A tryptophan on a helix, with a phenylalanine and an isoleucine close by, was the most distinctive residue at this site on 7,8-dihydroneopterin aldolase, a folate biosynthesis enzyme from Gammaproteobacteria. The binder was a 94-residue helical minibinder. Every structure and outcome here was computed, and none was checked by experiment.

Target sequence: MDKVFIKGLSIQTTIGFFQWEKEIKQTLVIDLAMGWNTANAALNDELAKTLDYADISVAIERFANDNPVDLIETLAERLASYLMTQYQIPWLKLFIGKPGAVHNAQTVGVEIERGTQAVEISS

Starting binder: SEHARLLREARRAFKQLIPLFSRLQQSDDPAEQERIIARMNRLVAQLRVIRARLGNDDSQPAREIDGMIVYFTNLLLQAARQVAIERRRRARNQ

Predicted complex (target, then binder):
Amino acid sequence: MDKVFIKGLSIQTTIGFFQWEKEIKQTLVIDLAMGWNTANAALNDELAKTLDYADISVAIERFANDNPVDLIETLAERLASYLMTQYQIPWLKLFIGKPGAVHNAQTVGVEIERGTQAVEISS
Amino acid sequence: SEHARLLREARRAFKQLIPLFSRLQQSDDPAEQERIIARMNRLVAQLRVIRARLGNDDSQPAREIDGMIVYFTNLLLQAARQVAIERRRRARNQ
Repeated sequence: MDKVFIKGLSIQTTIGFFQWEKEIKQTLVIDLAMGWNTANAALNDELAKTLDYADISVAIERFANDNPVDLIETLAERLASYLMTQYQIPWLKLFIGKPGAVHNAQTVGVEIERGTQAVEISS
Repeated sequence: SEHARLLREARRAFKQLIPLFSRLQQSDDPAEQERIIARMNRLVAQLRVIRARLGNDDSQPAREIDGMIVYFTNLLLQAARQVAIERRRRARNQ
């Protein structure tokens, strides 16, 4: 299955279990791979048949800020469900990282995969 | 209790860090930015002293203070780097 990617999307949102975390906006980094048939858009160079990654990027930050949660695992699950429903994405892989949460790590985070990739059957 | 008192002290230092960071983000003067970073670093050092008084402890208060220290330590490292980059940029333009 073809894929559309958003890599390294930085958002500012409230996230975390502790009370002090609820008083600030923290940076999360999001990598997203989305299953999408890109050949249809390429056939006649048609913008309307692309997956609108610019709109999705804006929607991700809006969703996180409109739906604050304590755990990045919870955000990942709810964000994945929202995107798949809203944009009719049949499969996605979503990484949410919290950079600087461990002093000698570039980032730590969660990665989830949801939905079904089409299996190509050779006949 | 001792843990509750230490957490209250840590939260007081945290409360001072919030407006300083906001002021840092609004400043376009590297000298002011450096002064703010220095004040914030002293407050993080207070958090480290408070954390040390808990010893080898992984209670919820200790983890909360550790989180504050990690967050602001990394934030201040990035801010200091950005200030250094901007000072070099201004020196080239003069």

At the start, E64, M68 and Y71 from the binder's third helix gathered around target W20, joined by F14 from its first helix. Binder K15 formed a salt bridge with target E23, while binder V70 and N74 reached the target loop containing G100 and A101.

Round 1 tried R63→H in the third helix, where the arginine only grazed target F18. The variant was neither a better nor a poorer predicted binder, and the start remained the incumbent. The histidine could not be placed reliably, but the arginine had probably contributed little.

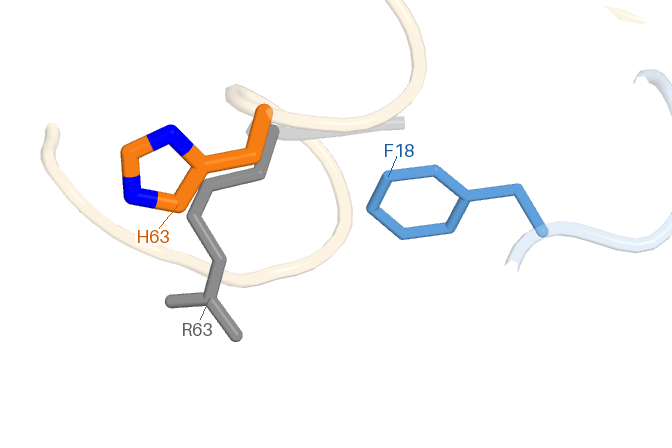
R63→H beside target F18, with the old side chain in gray, the new one in orange and the target in blue. The close-ups each come from a single predicted structure, whose polar contacts are dashed; the text goes by what most predictions agree on, which may be fewer bonds.

Round 2 made I18→W in the first helix, replacing an isoleucine that brushed target I24. Predicted binding stayed about level, and the edit was not kept. The tryptophan rested against I24, as did binder F14, but this added hydrophobic contact apparently counted for little.

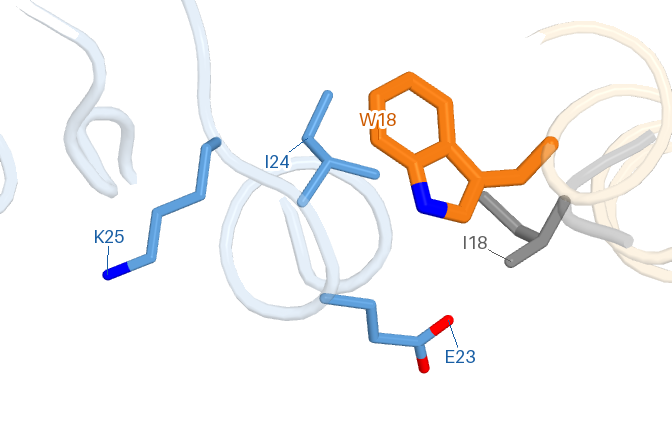
I18→W with target E23, I24 and K25.

In round 3, E64→R reversed the charge of a glutamate lying against target F18 and W20. The result was a poorer predicted binder. The arginine had no well-defined position, so the contacts offered no explanation, though its length or charge may have suited the spot badly.

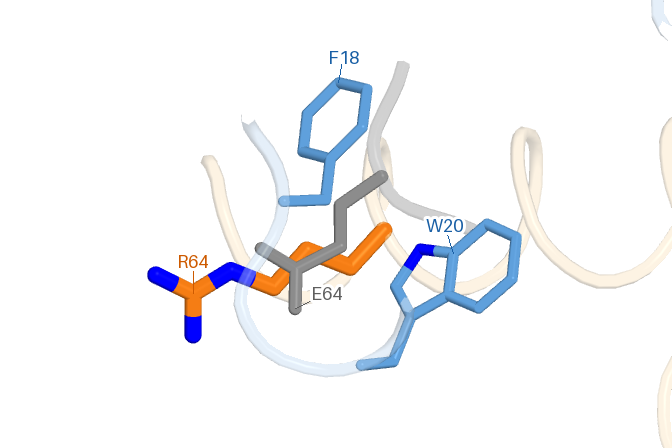
E64→R with target F18 and W20.

Round 4 brought Y71→H, at a tyrosine that leaned on target W20 and I24. This was a comparable predicted binder, and the incumbent stood. Histidine kept both contacts and added target Q26, while binder R11 paired with target E23 and binder E64 hydrogen-bonded to the backbone of target Q19. A smaller ring seemed adequate here, although the additions brought no net gain.

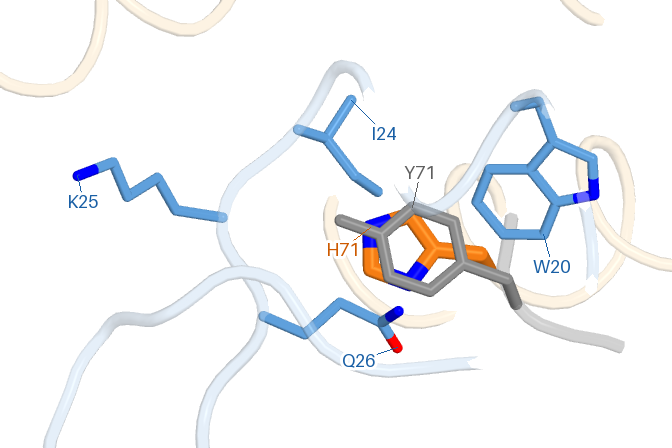
Y71→H among target W20, I24, K25 and Q26.

Round 5 returned to the glutamate beside target F18 and W20 with E64→L. It made a poorer predicted binder than the incumbent. The leucine's placement was uncertain, but the result suggested that hydrophobicity alone could not replace glutamate, even next to aromatic rings.

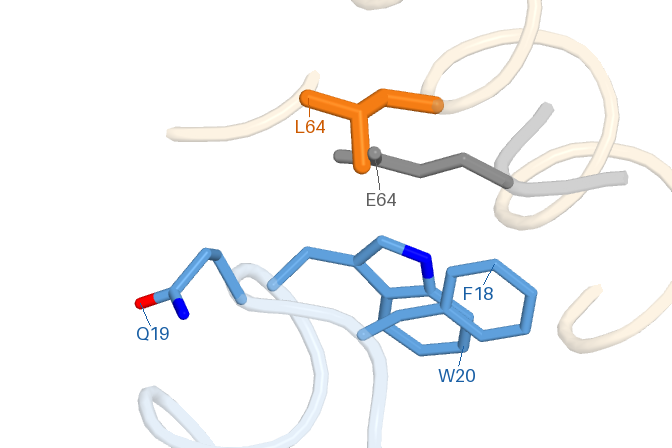
E64→L with target F18, Q19 and W20.

Round 6 tried Q78→W, farther along the third helix, where the glutamine had no consistent contact with the target. The variant was a far better predicted binder and became the incumbent. The tryptophan lay against target P99, G100 and H103 and hydrogen-bonded to the backbone of A105 and Q106. An indole offers both a broad face and an NH donor, which probably suited a loop with accessible backbone.

The binder also shifted on the target. Its F14 and F21 gained contact with target I24, and its Q25 bonded to target Q12, while its Y71 left I24 and its N74 lost a hydrogen bond to the backbone of target G100. Some of the benefit may have come from this resettling.

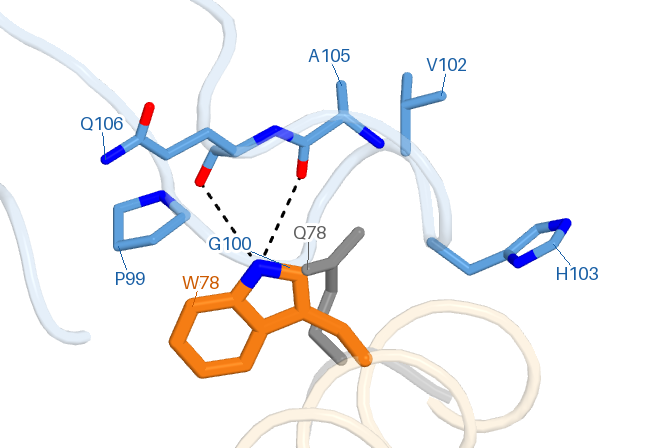
Q78→W with target P99, G100, H103, A105 and Q106, the old binder superposed on the new pose.

In round 7, N74→Q lengthened an asparagine that now sat against target A101, V102 and H103 and hydrogen-bonded to the H103 backbone. A far poorer predicted binder resulted. The glutamine found no dependable position. Since the amide was retained, the likely trouble was reach, with the extra methylene carrying it past its partner.

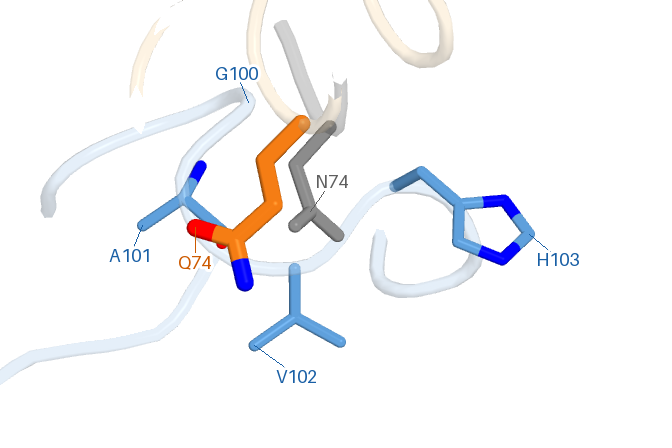
N74→Q with target G100 through H103, the variant superposed on the earlier design's pose.

Round 8 made E64→Y. In the incumbent, this glutamate touched target F18, Q19 and W20, hydrogen-bonded to the backbone of Q19 and W20, and bonded to W20 through its own backbone as well. The variant was a much poorer predicted binder. Tyrosine touched the same residues but made none of those bonds; binder F72 also lost target W20, though binder Y71 regained target I24. A carboxylate is well suited to accepting bonds from backbone NH groups at the start of a helix, and that was probably what went missing.

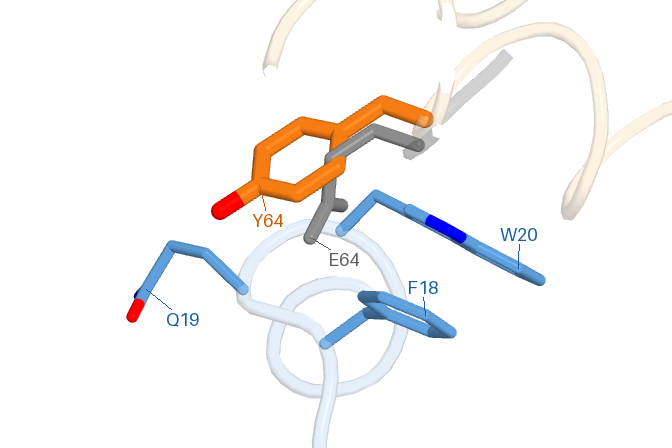
E64→Y with target F18, Q19 and W20.

Round 9 put a ring in place of the asparagine bonded to the backbone of target H103, with N74→Y. This too was a far poorer predicted binder. The tyrosine could not be located with confidence; plausibly it was too large to fit against the loop as asparagine had.

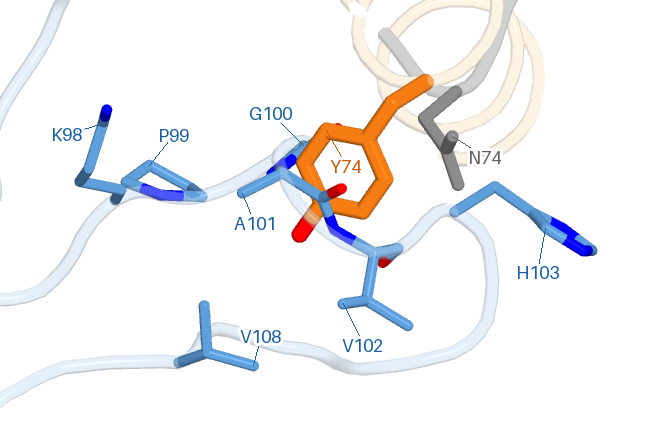
N74→Y with target K98 through H103 and V108, the variant superposed on the earlier design's pose.

In round 10, M68→W enlarged a third-helix methionine resting on target W20. The edit left a much poorer predicted binder. The new tryptophan still touched W20, but binder F21, Q25 and E64 lost their respective contacts with target I24, Q12 and F18. New contacts, from binder Q25 to target T27 and from binder Y71 to target I24 and Q26, did not compensate. The rigid ring may have disturbed a fit that flexible methionine allowed.

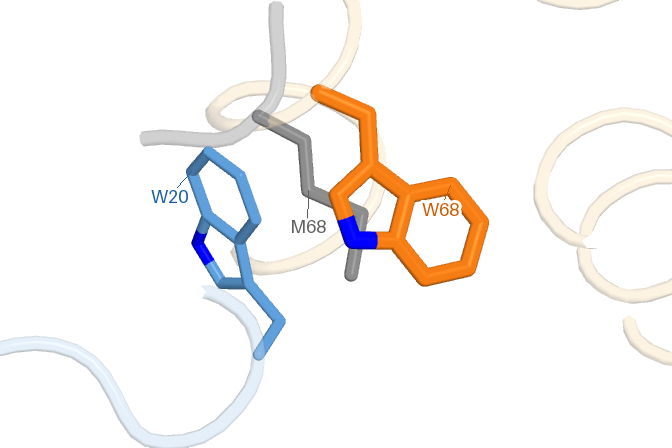
M68→W beside target W20.

Round 11 changed another third-helix neighbour of target W20, with F72→M. The methionine version was a far poorer predicted binder. Its side chain had no reliable placement, so the loss of favorable ring-against-ring packing was only a possible explanation.

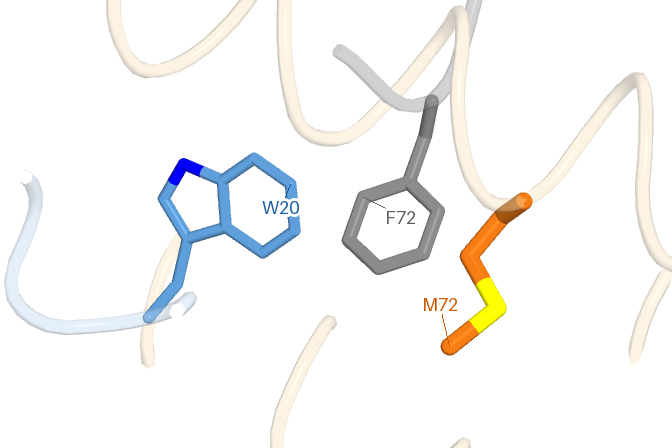
F72→M beside target W20.

Round 12 tried L77→I, at a third-helix leucine lying against target H103. As a predicted binder it was about equal to the incumbent, which stayed. Isoleucine kept the contact, suggesting that the branching of the side chain mattered little.

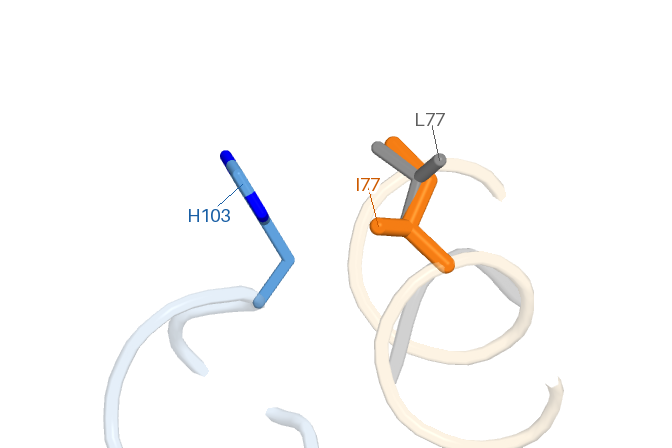
L77→I beside target H103.

In round 13, N74→M removed the amide that nestled against target A101, V102 and H103. The outcome was a far poorer predicted binder. Methionine touched only H103, without the backbone hydrogen bond, and binder W78 lost its own contact with H103. Taken with glutamine and tyrosine, this implied a need for both short reach and hydrogen bonding.

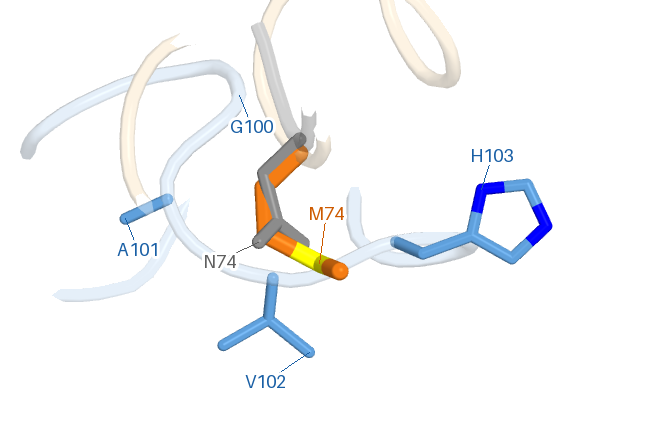
N74→M with target G100, A101, V102 and H103.

Round 14 made E64→T, shortening the side chain that bonded to the backbone of target Q19 and W20. Threonine gave a poorer predicted binder. It kept only the packing against W20, while binder Y71 regained target I24. Like arginine, leucine and tyrosine, it lacked the carboxylate that this position appeared to favor.

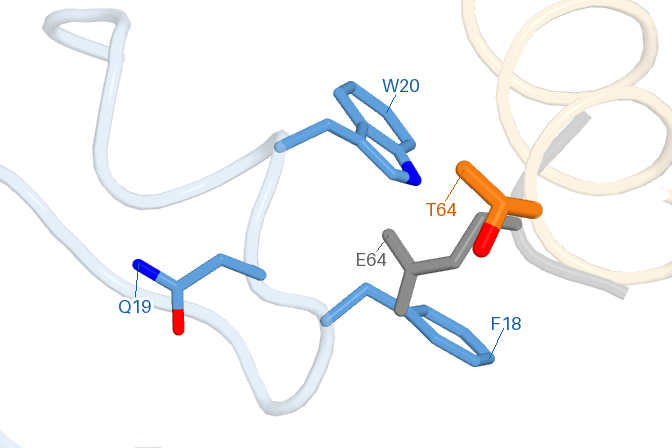
E64→T with target F18, Q19 and W20.

Round 15 revisited the leucine on target H103 with L77→P. Predicted binding was essentially unchanged, and leucine was retained. Proline still touched H103, although binder F14 lost target I24 and binder F72 lost target W20. Proline usually strains a helix, and the contacts did not explain why it was tolerated.

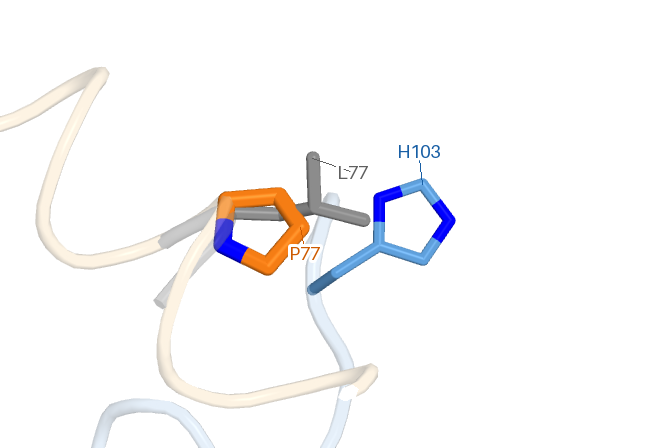
L77→P beside target H103.

In round 16, Q60→H altered a third-helix glutamine that by now only skimmed target F18. The variant was a similar predicted binder and was set aside. Histidine made an equally faint contact with target Q19, consistent with a position at the rim of the interface.

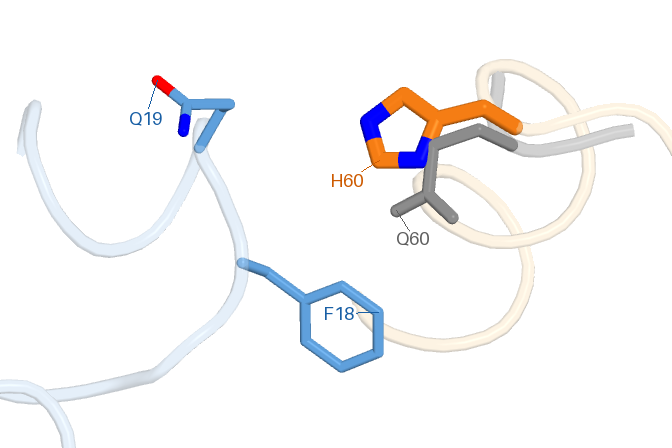
Q60→H with target F18 and Q19.

Round 17 tried L75→H, at a third-helix leucine whose backbone hydrogen-bonded to that of target G100. It produced a much poorer predicted binder. Histidine kept that bond and pressed against G100, and binder Y71 gained contacts with target I24 and Q26. Next door, however, binder N74 switched its hydrogen bond from the backbone of target H103 to that of A101. Disturbing the asparagine may have cost more than the new contacts returned.

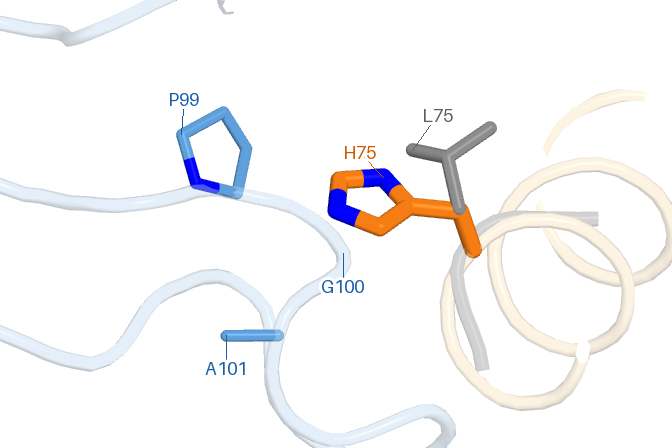
L75→H with target P99, G100 and A101.

Round 18 made Q25→T in the first helix, where the glutamine hydrogen-bonded to target Q12 and the backbone of target K25. Against the incumbent, this was a far poorer predicted binder. The threonine's position was unresolved; it was probably too short to span the same gap.

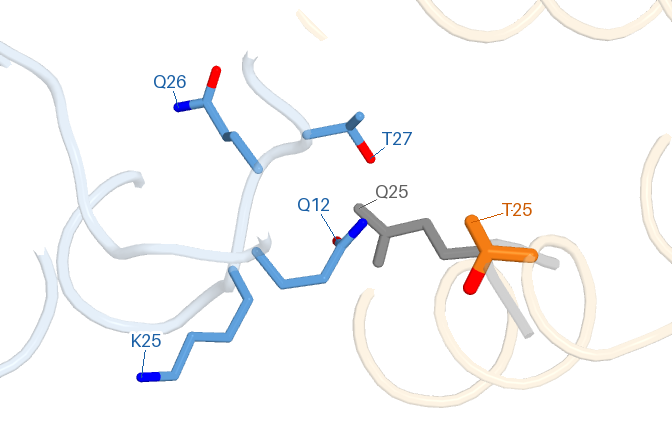
Q25→T with target Q12, K25, Q26 and T27, the variant superposed on the earlier design's pose.

In round 19, Y71→F removed the hydroxyl from a ring lying against target W20 and Q26. The variant was a better predicted binder and became the incumbent. Phenylalanine kept both contacts and added target I24, while binder Q25 traded its bond to target Q12 for one to the backbone of target T27. Without the hydroxyl, the ring may have settled more comfortably into this largely hydrophobic patch. The more polar histidine had touched the same residues without benefit, though in the starting design.

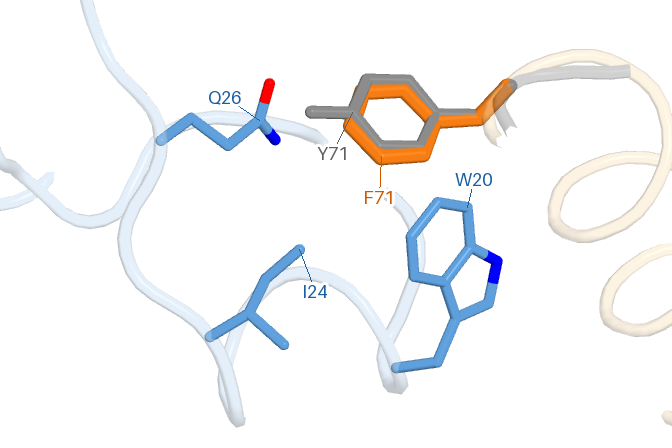
Y71→F with target W20, I24 and Q26.

The best design overall carried Q78→W and Y71→F. It was a far better predicted binder than the start, with a confidently modelled interface.

Final binder: SEHARLLREARRAFKQLIPLFSRLQQSDDPAEQERIIARMNRLVAQLRVIRARLGNDDSQPAREIDGMIVFFTNLLLWAARQVAIERRRRARNQ

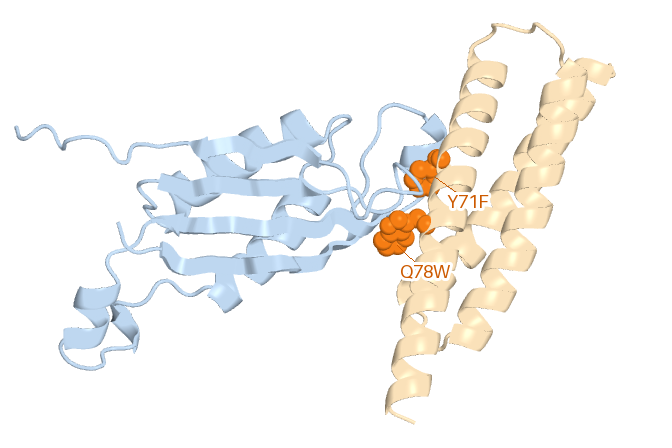
The final complex, with the target in pale blue, the binder in pale orange and the side chains that differ from the start as orange spheres.

The predictions favored a binder that held both the target's W20 helix and its loop from P99 to Q106. Around W20, that meant a hydrophobic cradle of binder F14, M68, F71 and F72, with methionine preferred to tryptophan at 68, phenylalanine to tyrosine at 71, and phenylalanine to methionine at 72. Binder E64 bonded to the start of that helix, and R11 and K15 paired with target E23. Nearby, binder F21 covered target I24, and Q25 supplied a long polar side chain to reach target K25 and T27.

At the loop, the predictions favored tryptophan at binder position 78, for packing and backbone hydrogen bonds, and the short amide of asparagine at 74, with binder R81 also contacting target H103 and N104. Binder positions 18, 60, 63 and 77 tolerated the edits tried without gaining from them. The changes to avoid, by these predictions, were removing the carboxylate at 64, enlarging 68 or 74, putting histidine at 75, losing the ring at 72 and shortening the side chain at 25.